# Editing a minibinder against an Acinetobacter DUF4468 protein

The target, a DUF4468 domain-containing protein from Acinetobacter modestus: MSNFQKAILICITTLSISACNNPFKNKFEAEFCWAESAKKSEYDVIKQNIDLFAVNAAKKYWTESGLEWTPTETEKVKKMLRYKITNHYVKAVSEDGNSISCGATVNVLINAGTEEKTALSTTSNMVFDLYKSENNTFTTIITENDLIKLKALMNIVSMNDALQNQASEYWNESSKN

The starting design, a 72-residue helical minibinder: MEEELSEEEREELLEKAPDALKRLMEALEEAKDDPELVEEIKNFAIRLILVYAKDEENAEFYRRLAEFVKEL

Modelled complex:
């Protein structure tokens, strides 16, 4: 892997607008870390990033095998993944009140194996940085380091279809003889 | 206590599981400068492989594959 990819992690931000939570009139308060708008923004950012990592990994191997990638394959990968974010806490509120760092436990639930049930999961503590933005909005950013582990693990999730196919091919060849 | 895979067993696994091992080896190569991440990738791959070892019909294949990954 190139040093460029390790030094620059994509930190995908989601612009969230919440009419029920008005951080734009006031400086961030600690309670914002468990406000519904903050929780939704964190969920959306996690889902967007991790879905993309998993789809990109699966697509890479699919196309390297000469197969056509369609929206159906994208949806299959996304359906393998579910997310739970719990245990929200305040890490820091900036001195000017224009940003807040919220920690949480991110659980990625993975539907793997031959049954359509959660068979594997991973848990990470993550920090979300929320910044006041123009037009009474806020922007949510995950730090680069928090995503490195999950990105790498999504490469392994992409093995799931190969493991299914290889077991099937192994037994089919044995029974032909 | 625990036996190492023979070279014959390793060759059999590489022949029978080339796609899964290829994906794993590429992931390990990408992470090679981060030993903690390498161990997390290996452990996660082992956990995924062992999901399939619960299938009694193919259990021996997947147990051997998990052993191969442990020895990487």
């Amino acid at each position: 892997m190139s040093n460029f990819q390790k030094a620059i992690l994509i930190c995908i931000t989601t612009l969230s607008i919440s009419a029920c939570n008005n951080p734009f009139k006031n400086k961030f308060e600690a309670e914002f870390c468990w406000a519904e708008s903050a929780k939704k923004s964190e969920y959306d950012v996690i889902k967007q990033n991790i879905d993309l990592f998993a789809v990109n990994a699966a697509k890479k191997y699919w196309t390297e095998s000469g197969l056509e990638w369609t929206p159906t394959e994208t949806e299959k990968v996304k359906k393998m993944l579910r997310y739970k974010i719990t245990n929200h806490y305040v890490k820091a509120v900036s001195e000017d009140g224009n940003s807040i760092s919220c920690g949480a436990t991110v659980n990625v639930l993975i539907n793997a194996g031959t049954e359509e049930k959660t068979a594997l999961s991973t848990t990470s503590n993550m920090v979300f940085d929320l910044y006041k933005s123009e037009n009474n909005t806020f922007t949510t950013i995950i730090t680069e380091n928090d995503l490195i582990k999950l990105k790498a693990l999504m490469n392994i999730v992409s093995m799931n279809d190969a493991l299914q196919n290889q077991a099937s091919e192994y037994w089919n060849e044995s029974s032909k003889n | 206590m625990e036996e190492e895979l023979s070279e014959e067993e390793r060759e059999e696994l590489l022949e029978k599981a080339p796609d899964a091992l290829k994906r794993l080896m590429e992931a390990l190569e990408e992470a090679k400068d981060d030993p903690e991440l390498v161990e997390e990738i290996k452990n996660f791959a082992i956990r995924l492989i062992l999901v399939y070892a619960k299938d009694e019909e193919n259990a021996e294949f997947y147990r051997r594959l998990a052993e191969f990954v442990k020895e990487l």

The site lay mostly along the target's C-terminal helical stretch, from I148 to S174. On one side were the helical residues K60 and Y61, and on the other were strands and a loop spanning I110 to S124. All structures here were predicted, and every verdict on binding came from scoring those models, without experiments.

Each variant was compared with the parent, the best design up to that point. Substituted residues always belong to the binder, and the residues they touch belong to the target.

## E26->D and A45->G

In helix 2, E26 formed a salt bridge with the target's K60 and a hydrogen bond with its Y61. A45, in helix 3, rested against I156.

Predicted binding was improved, and this variant became the parent. The shorter D26 kept both polar contacts, while G45 hardly reached I156. The binder's I49 gained contact with M159, and its Y62 gained a hydrogen bond to the A167 backbone. Smaller side chains may have let the helices settle differently, though neither substitution was tested alone.

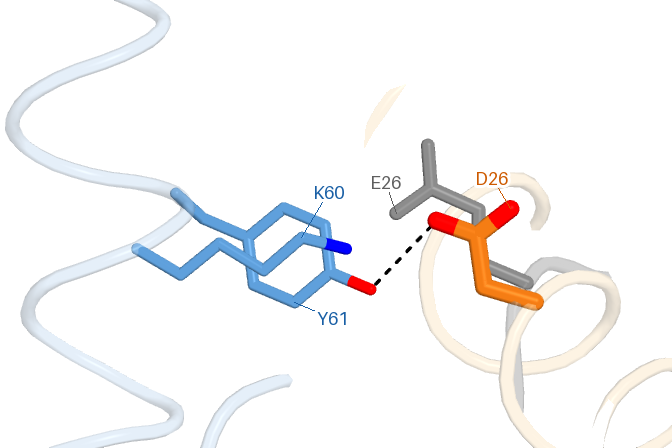
E26->D beside K60 and Y61, with the old side chain in gray, the new one in orange and target residues in blue. Each close-up shows one of several predicted models, with close polar atoms joined by dashes; the discussion ignores those that don't recur across predictions.

## K16->N and A27->F

K16, in helix 1, made a backbone hydrogen bond with Q166. A27, in helix 2, only grazed N155 and I156.

The pair was predicted to be severely damaging. N16 found no stable partner, F27 leaned on M159, and the binder shifted, losing contacts made by its D26 and I41. The aromatic ring may have been too large for the space alanine had occupied.

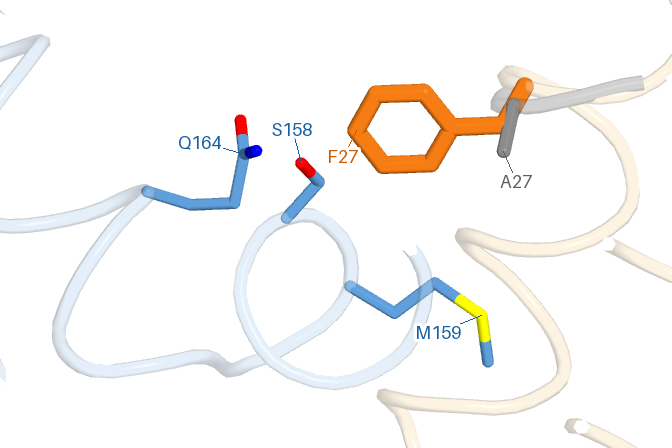
A27->F near target S158, M159 and Q164, with the old binder overlaid on the new pose.

## E40->H and E57->W

E40, in helix 3, lay against K149 and formed a salt bridge with it. The loop residue E57 touched W171.

The predicted effect was strongly negative. H40 hydrogen-bonded to T122 and touched L153, while W57 moved onto Y170 and S174. However, the salt bridge disappeared, as did nonpolar contacts from the binder's L37, F44 and V51. The new interactions apparently could not make up for a disturbed helix 3.

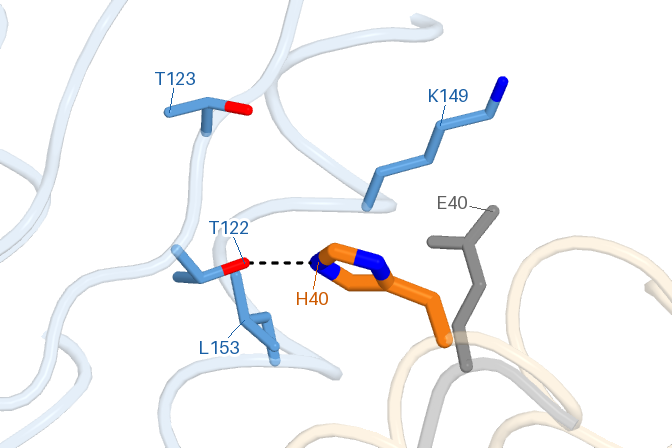
E40->H among target T122, T123, K149 and L153.

## Y52->K and F61->Q

Y52, in helix 3, hydrogen-bonded to the backbones of G113 and N160 and to the N160 side chain, while nestling against G113, L163 and Q164. The binder's F61, in helix 4, lay on Q166 and Y170.

These substitutions were predicted to diminish binding sharply, and the binder could no longer be placed reliably. Trading two aromatic rings for flexible polar chains probably removed too much packing surface.

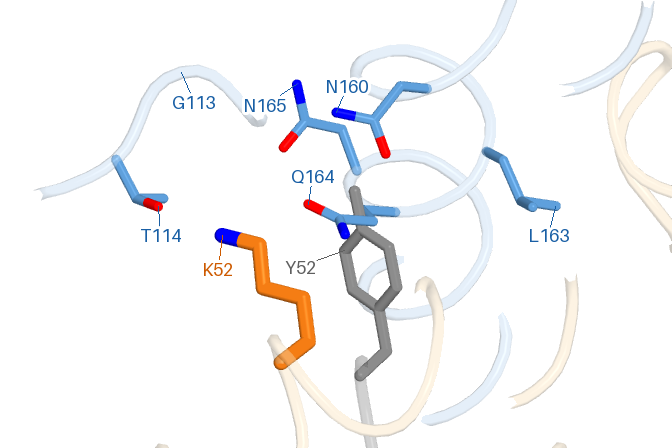
Y52->K with target G113, T114, N160, L163 and Q164.

## K16->R and Y52->R

Arginine replaced both K16, with its backbone bond to Q166, and Y52, which bridged the target's G113 loop and the helix around N160.

Predicted binding was greatly reduced. R16 merely brushed S174. R52 retained a hydrogen bond to N160 and contact with L163, but lost G113 and Q164. Arginine donates hydrogen bonds readily, yet seemed unable to span the two surfaces as the rigid tyrosine had.

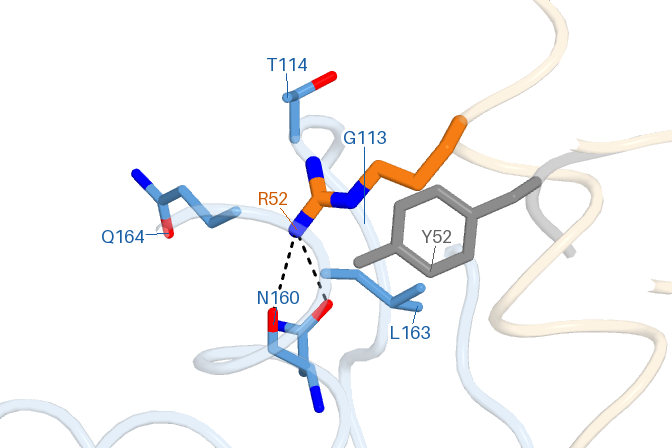
Y52->R near target G113, N160, L163 and Q164.

## V51->K and Y52->F

V51 touched A119 from helix 3, next to Y52 and its hydrogen bonds with G113 and N160.

This combination was predicted to be highly damaging. K51 bonded to the T118 backbone. F52 still sat against L163 and Q164 but, lacking a hydroxyl, made none of tyrosine's hydrogen bonds. That suggested the ring alone was insufficient, although K51 may have shared the blame.

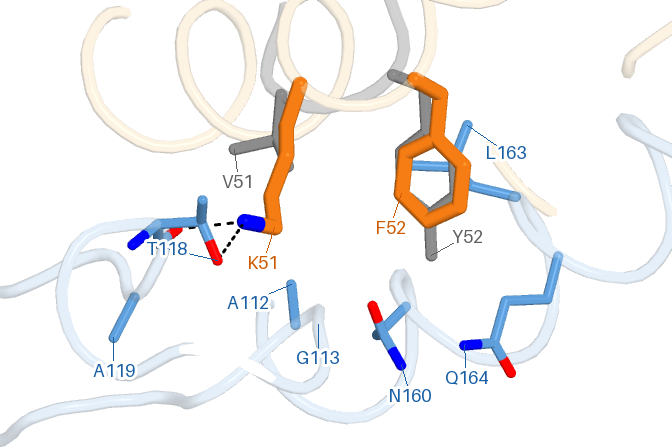
V51->K and Y52->F with target T118, A119, G113, N160 and L163.

## L24->V and E30->I

Both helix 2 residues were only loosely engaged, L24 with I156 and M159, and E30 with N155.

Together, the substitutions were predicted to boost binding, and both were carried forward. V24 fitted against I156 and M159, and I30 covered K151 and A152. The binder's K22, R23 and A27 also gained contacts. Compact, branched hydrophobic side chains probably seated helix 2 more snugly, with isoleucine suiting alanine's methyl group and lysine's hydrocarbon stem.

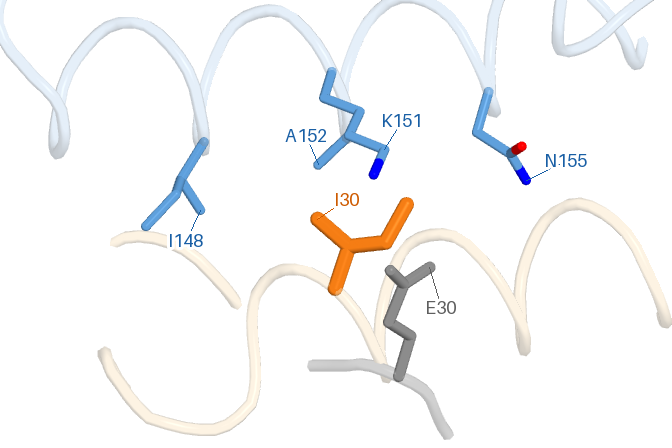
E30->I beside target I148, K151, A152 and N155.

## I41->L and Y52->S

I41, in helix 3, packed against A152, L153 and I156. Y52 still linked G113 with N160, L163 and Q164.

The predicted effect was large and negative. L41 kept all of isoleucine's partners, whereas S52 scarcely reached the target, and several helix 2 contacts vanished. Serine was the likelier cause: it has a hydroxyl, but no ring to fill the space and carry that group to its partners.

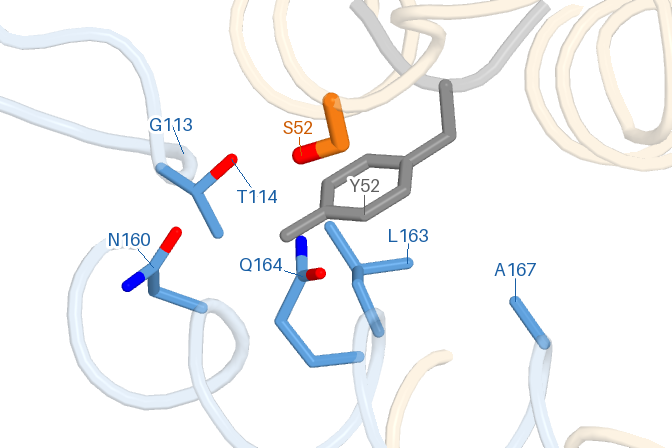
Y52->S facing target G113, N160, L163 and Q164.

## A20->N and E57->M

A20, in helix 2, sat against M159, while E57 made only glancing contact with W171.

Predicted binding was drastically reduced, with no dependable placement of the binder. Pressing a larger, polar asparagine against methionine was a plausible cause, but there were no reliable contacts to confirm it.

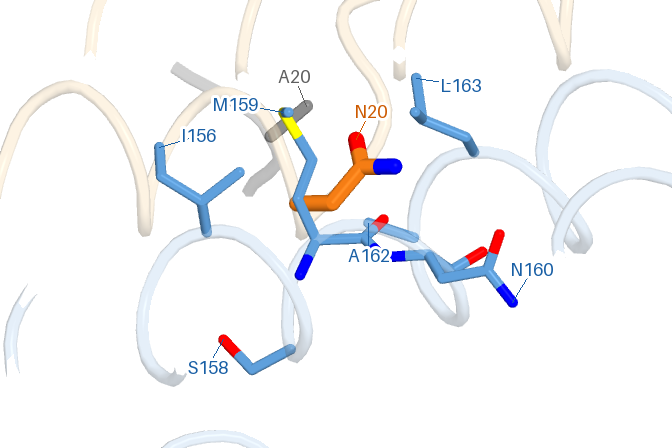
A20->N near target M159, A162 and L163, with the variant overlaid on the parent's pose.

## L48->A and I49->K

These helix 3 neighbors both touched M159 and L163, and L48 also reached L120 and I156.

The substitutions were predicted to be very damaging, leaving the binding mode uncertain. Alanine probably opened a cavity, while lysine brought a charge to a nonpolar patch where shedding water would be costly.

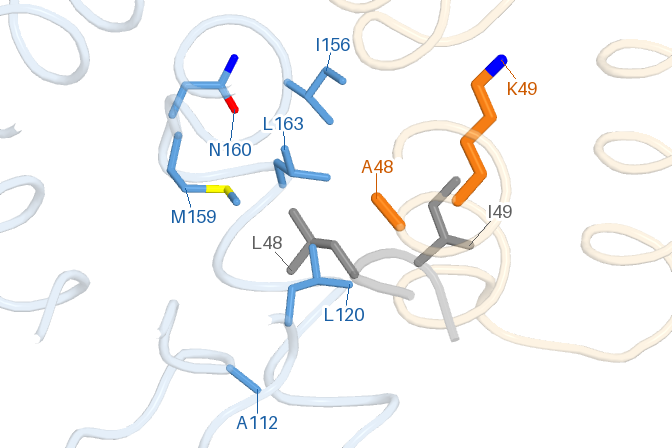
L48->A and I49->K with target L120, I156, M159 and L163.

## K16->H and E40->Q

In this parent, K16 skimmed Q166 and Y170, and E40 held its salt bridge with K149.

The pair was predicted to be tolerated, with essentially no change, so the parent stayed. H16 touched Y170 and hydrogen-bonded to E173. Q40 bonded to T122, S124 and the T123 backbone, and touched L153. These gains may have offset the lost salt bridge, suggesting that position 40 did not strictly need a charge.

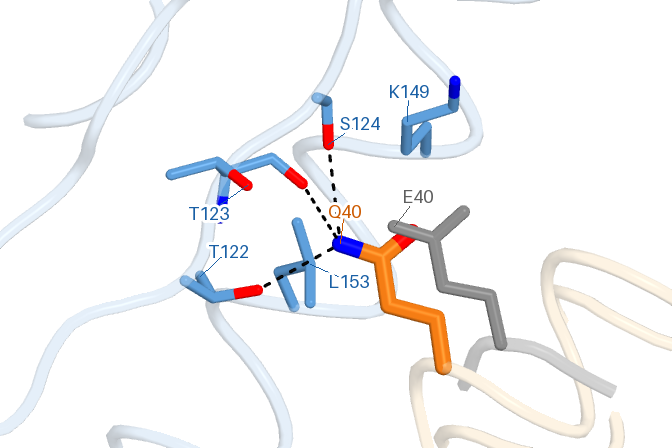
E40->Q among target T122, T123, S124, K149 and L153.

## I41->A and F44->L

I41 lay on A152, L153 and I156. One turn along helix 3, F44 filled a broad patch formed by I110, L120, T122, L153, I156 and V157.

Shrinking both was predicted to be advantageous, and the variant became the parent. A41 had little contact left, and L44 kept only T122, L153 and I156. Elsewhere, the binder's R23 gained a salt bridge with D161, L37 reached I148 and E40 touched L153, although L48 and Y62 each lost an interaction. Less bulk may have allowed a better overall fit, but the local contacts alone did not explain the gain.

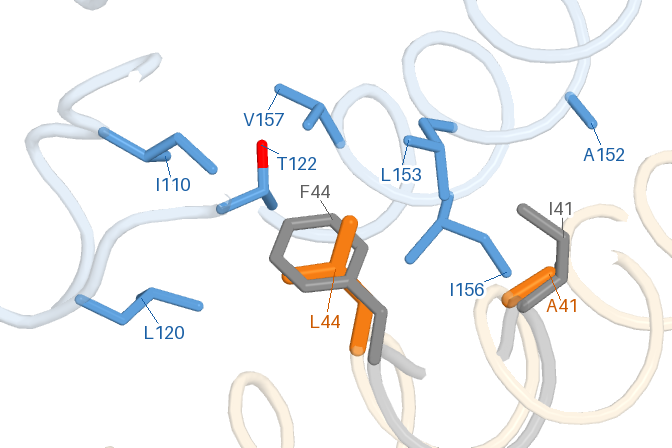
I41->A and F44->L against target L120, T122, A152, L153 and I156.

## R23->Q and I49->F

From helix 2, R23 lay across the target's Y61, S158, M159 and A162, made backbone hydrogen bonds with N155 and S158, and paired with D161. I49 touched M159 and L163.

Predicted binding was heavily reduced, and no convincing complex emerged. Glutamine lacks arginine's reach and charge, while phenylalanine may have crowded the nonpolar patch. Either could have been responsible.

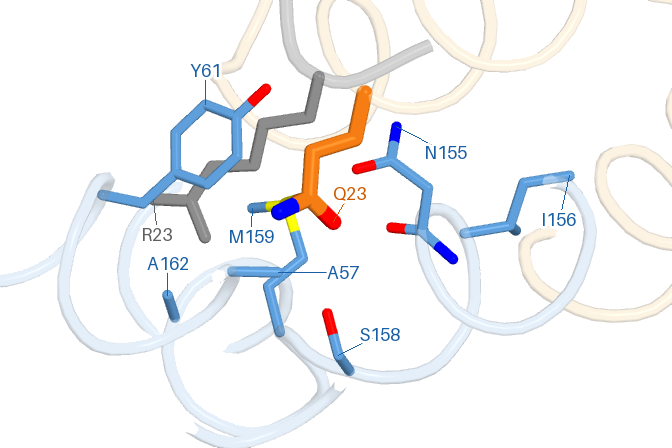
R23->Q near target Y61, N155, S158, M159 and A162.

## D26->S and E57->V

D26 held the target's K60 and Y61 through a salt bridge and a hydrogen bond. E57 now hydrogen-bonded to S174.

The predicted effect was severely negative, and the binder's position became unclear. Removing both carboxylates probably released polar attachments at opposite edges of the site.

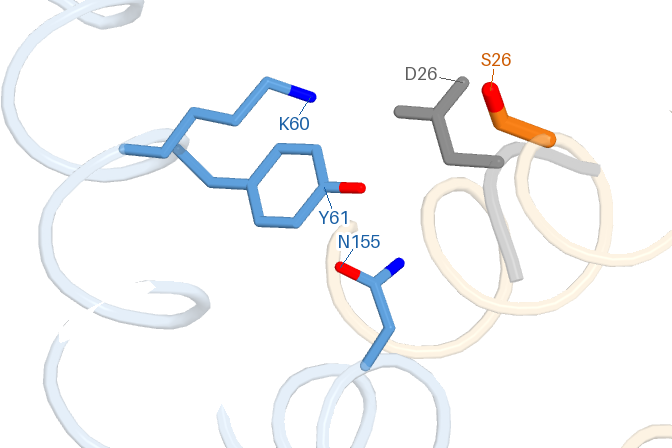
D26->S near target K60, Y61 and N155, with the variant overlaid on the parent's pose.

## R47->M and V51->M

In helix 3, R47 lay along L120 and hydrogen-bonded to the S121 backbone. V51 lightly touched A112, G113 and L120.

The two methionines were predicted to diminish binding substantially. M47 kept L120 but lost the hydrogen bond, while M51 packed against A112, T118 and L120. The binder's R23 also lost its bonds to N155 and D161. Extra nonpolar contact seemed a poor exchange for these polar interactions.

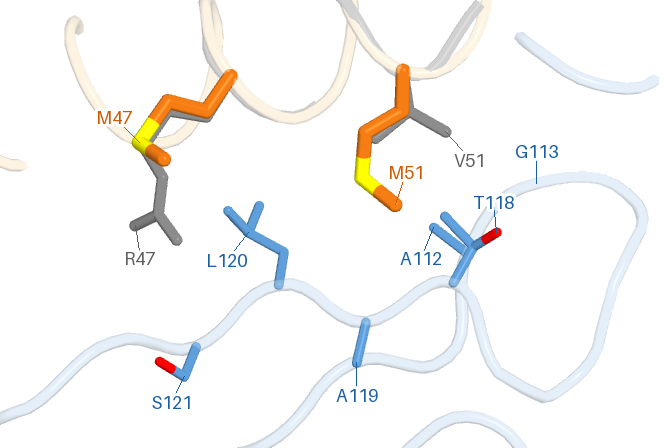
R47->M and V51->M beside target A112, T118, L120 and S121.

## A27->L and E57->D

A27 was by now tucked against A152, N155 and I156, and E57 bonded to S174.

This variant was predicted to be deeply damaging and gave no trustworthy arrangement. Like phenylalanine earlier, leucine may have been too big for position 27, though shortening the acid at 57 could also have contributed.

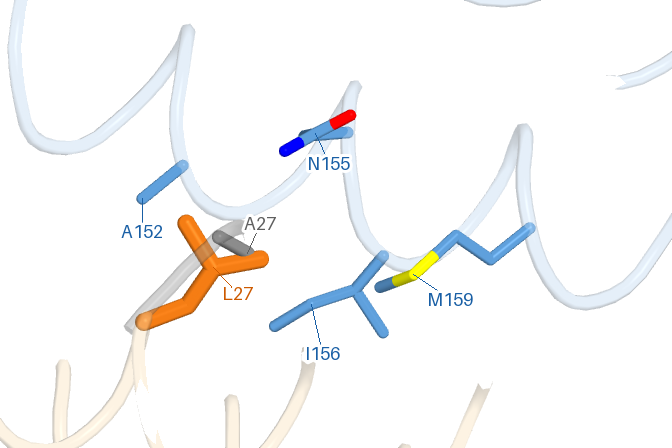
A27->L facing target A152, N155, I156 and M159.

## K16->N and R23->Y

K16 sat loosely near Q166 and Y170. R23 ran from the target's Y61 to A162, with its salt bridge to D161.

Predicted binding was reduced. N16 touched Y170. Y23 preserved both backbone hydrogen bonds and most of the packing, and reached the target's A57 and A58, but lost A162 and D161. Tyrosine appeared to supply much of arginine's surface without replacing its charge.

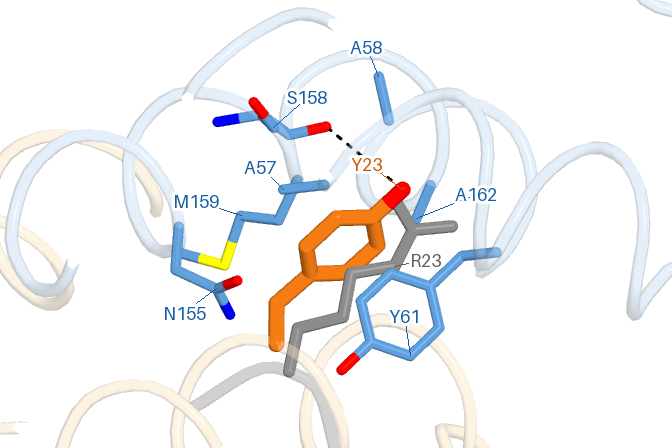
R23->Y with target A57, A58, Y61, S158 and M159.

## R23->V and I30->V

Valine replaced R23, with its network around S158 and D161, and I30, which covered K151, A152 and N155.

The predicted effect was strongly negative. V23 touched only M159, V30 touched only A152, and the binder's Y52 lost its bond to G113. Both valines were probably too short to maintain helix 2's hold.

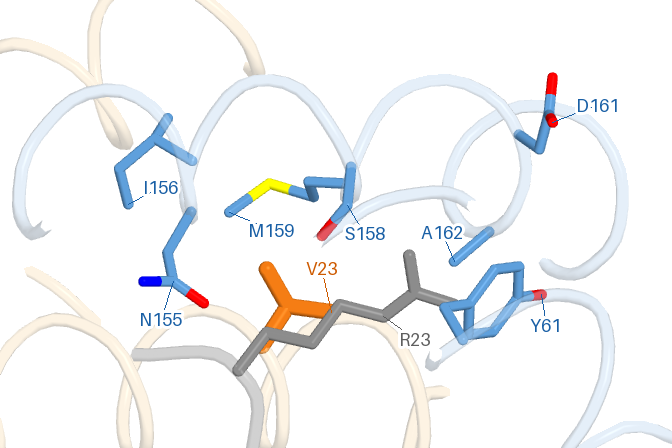
R23->V near target Y61, S158, M159 and D161.

## The resulting design

The best design came from the I41->A and F44->L variant, which also carried E26->D, A45->G, L24->V and E30->I. Its predicted binding was greatly improved over the start, with a confidently modelled interface.

Its sequence: MEEELSEEEREELLEKAPDALKRVMDALEIAKDDPELVEEAKNLGIRLILVYAKDEENAEFYRRLAEFVKEL

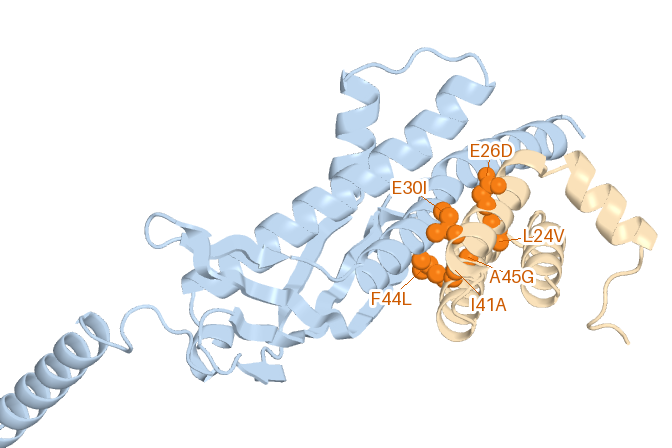
The final complex, with the target in pale blue, the binder in pale orange and side chains that differ from the start as orange spheres.

## What this target wants from a binder

Because substitutions came in pairs, preferences at single positions remained inferences. The predictions favored a close-fitting nonpolar center over the target's A152, L153, I156, M159 and L163. On the binder, that meant small residues at 20, 27, 41 and 45, and aliphatic ones at 24, 30, 44, 48 and 49.

Around that center, they favored binder Y52 linking G113 to N160, R23 reaching S158 and D161, an acid at 26 facing K60, and R47 bonding to the S121 backbone. Binder F61 and Y62 covered the stretch from L163 to Y170. Positions 16 and 40 seemed more flexible, accepting histidine and glutamine together.

The predictions argued against adding bulk at 27, putting polar groups against M159 and L163, or replacing Y52 or R23. Every variant that altered E57 also fared poorly, though its own role was unclear. Overall, they favored trimming the center for fit while preserving the hydrogen bonds around it.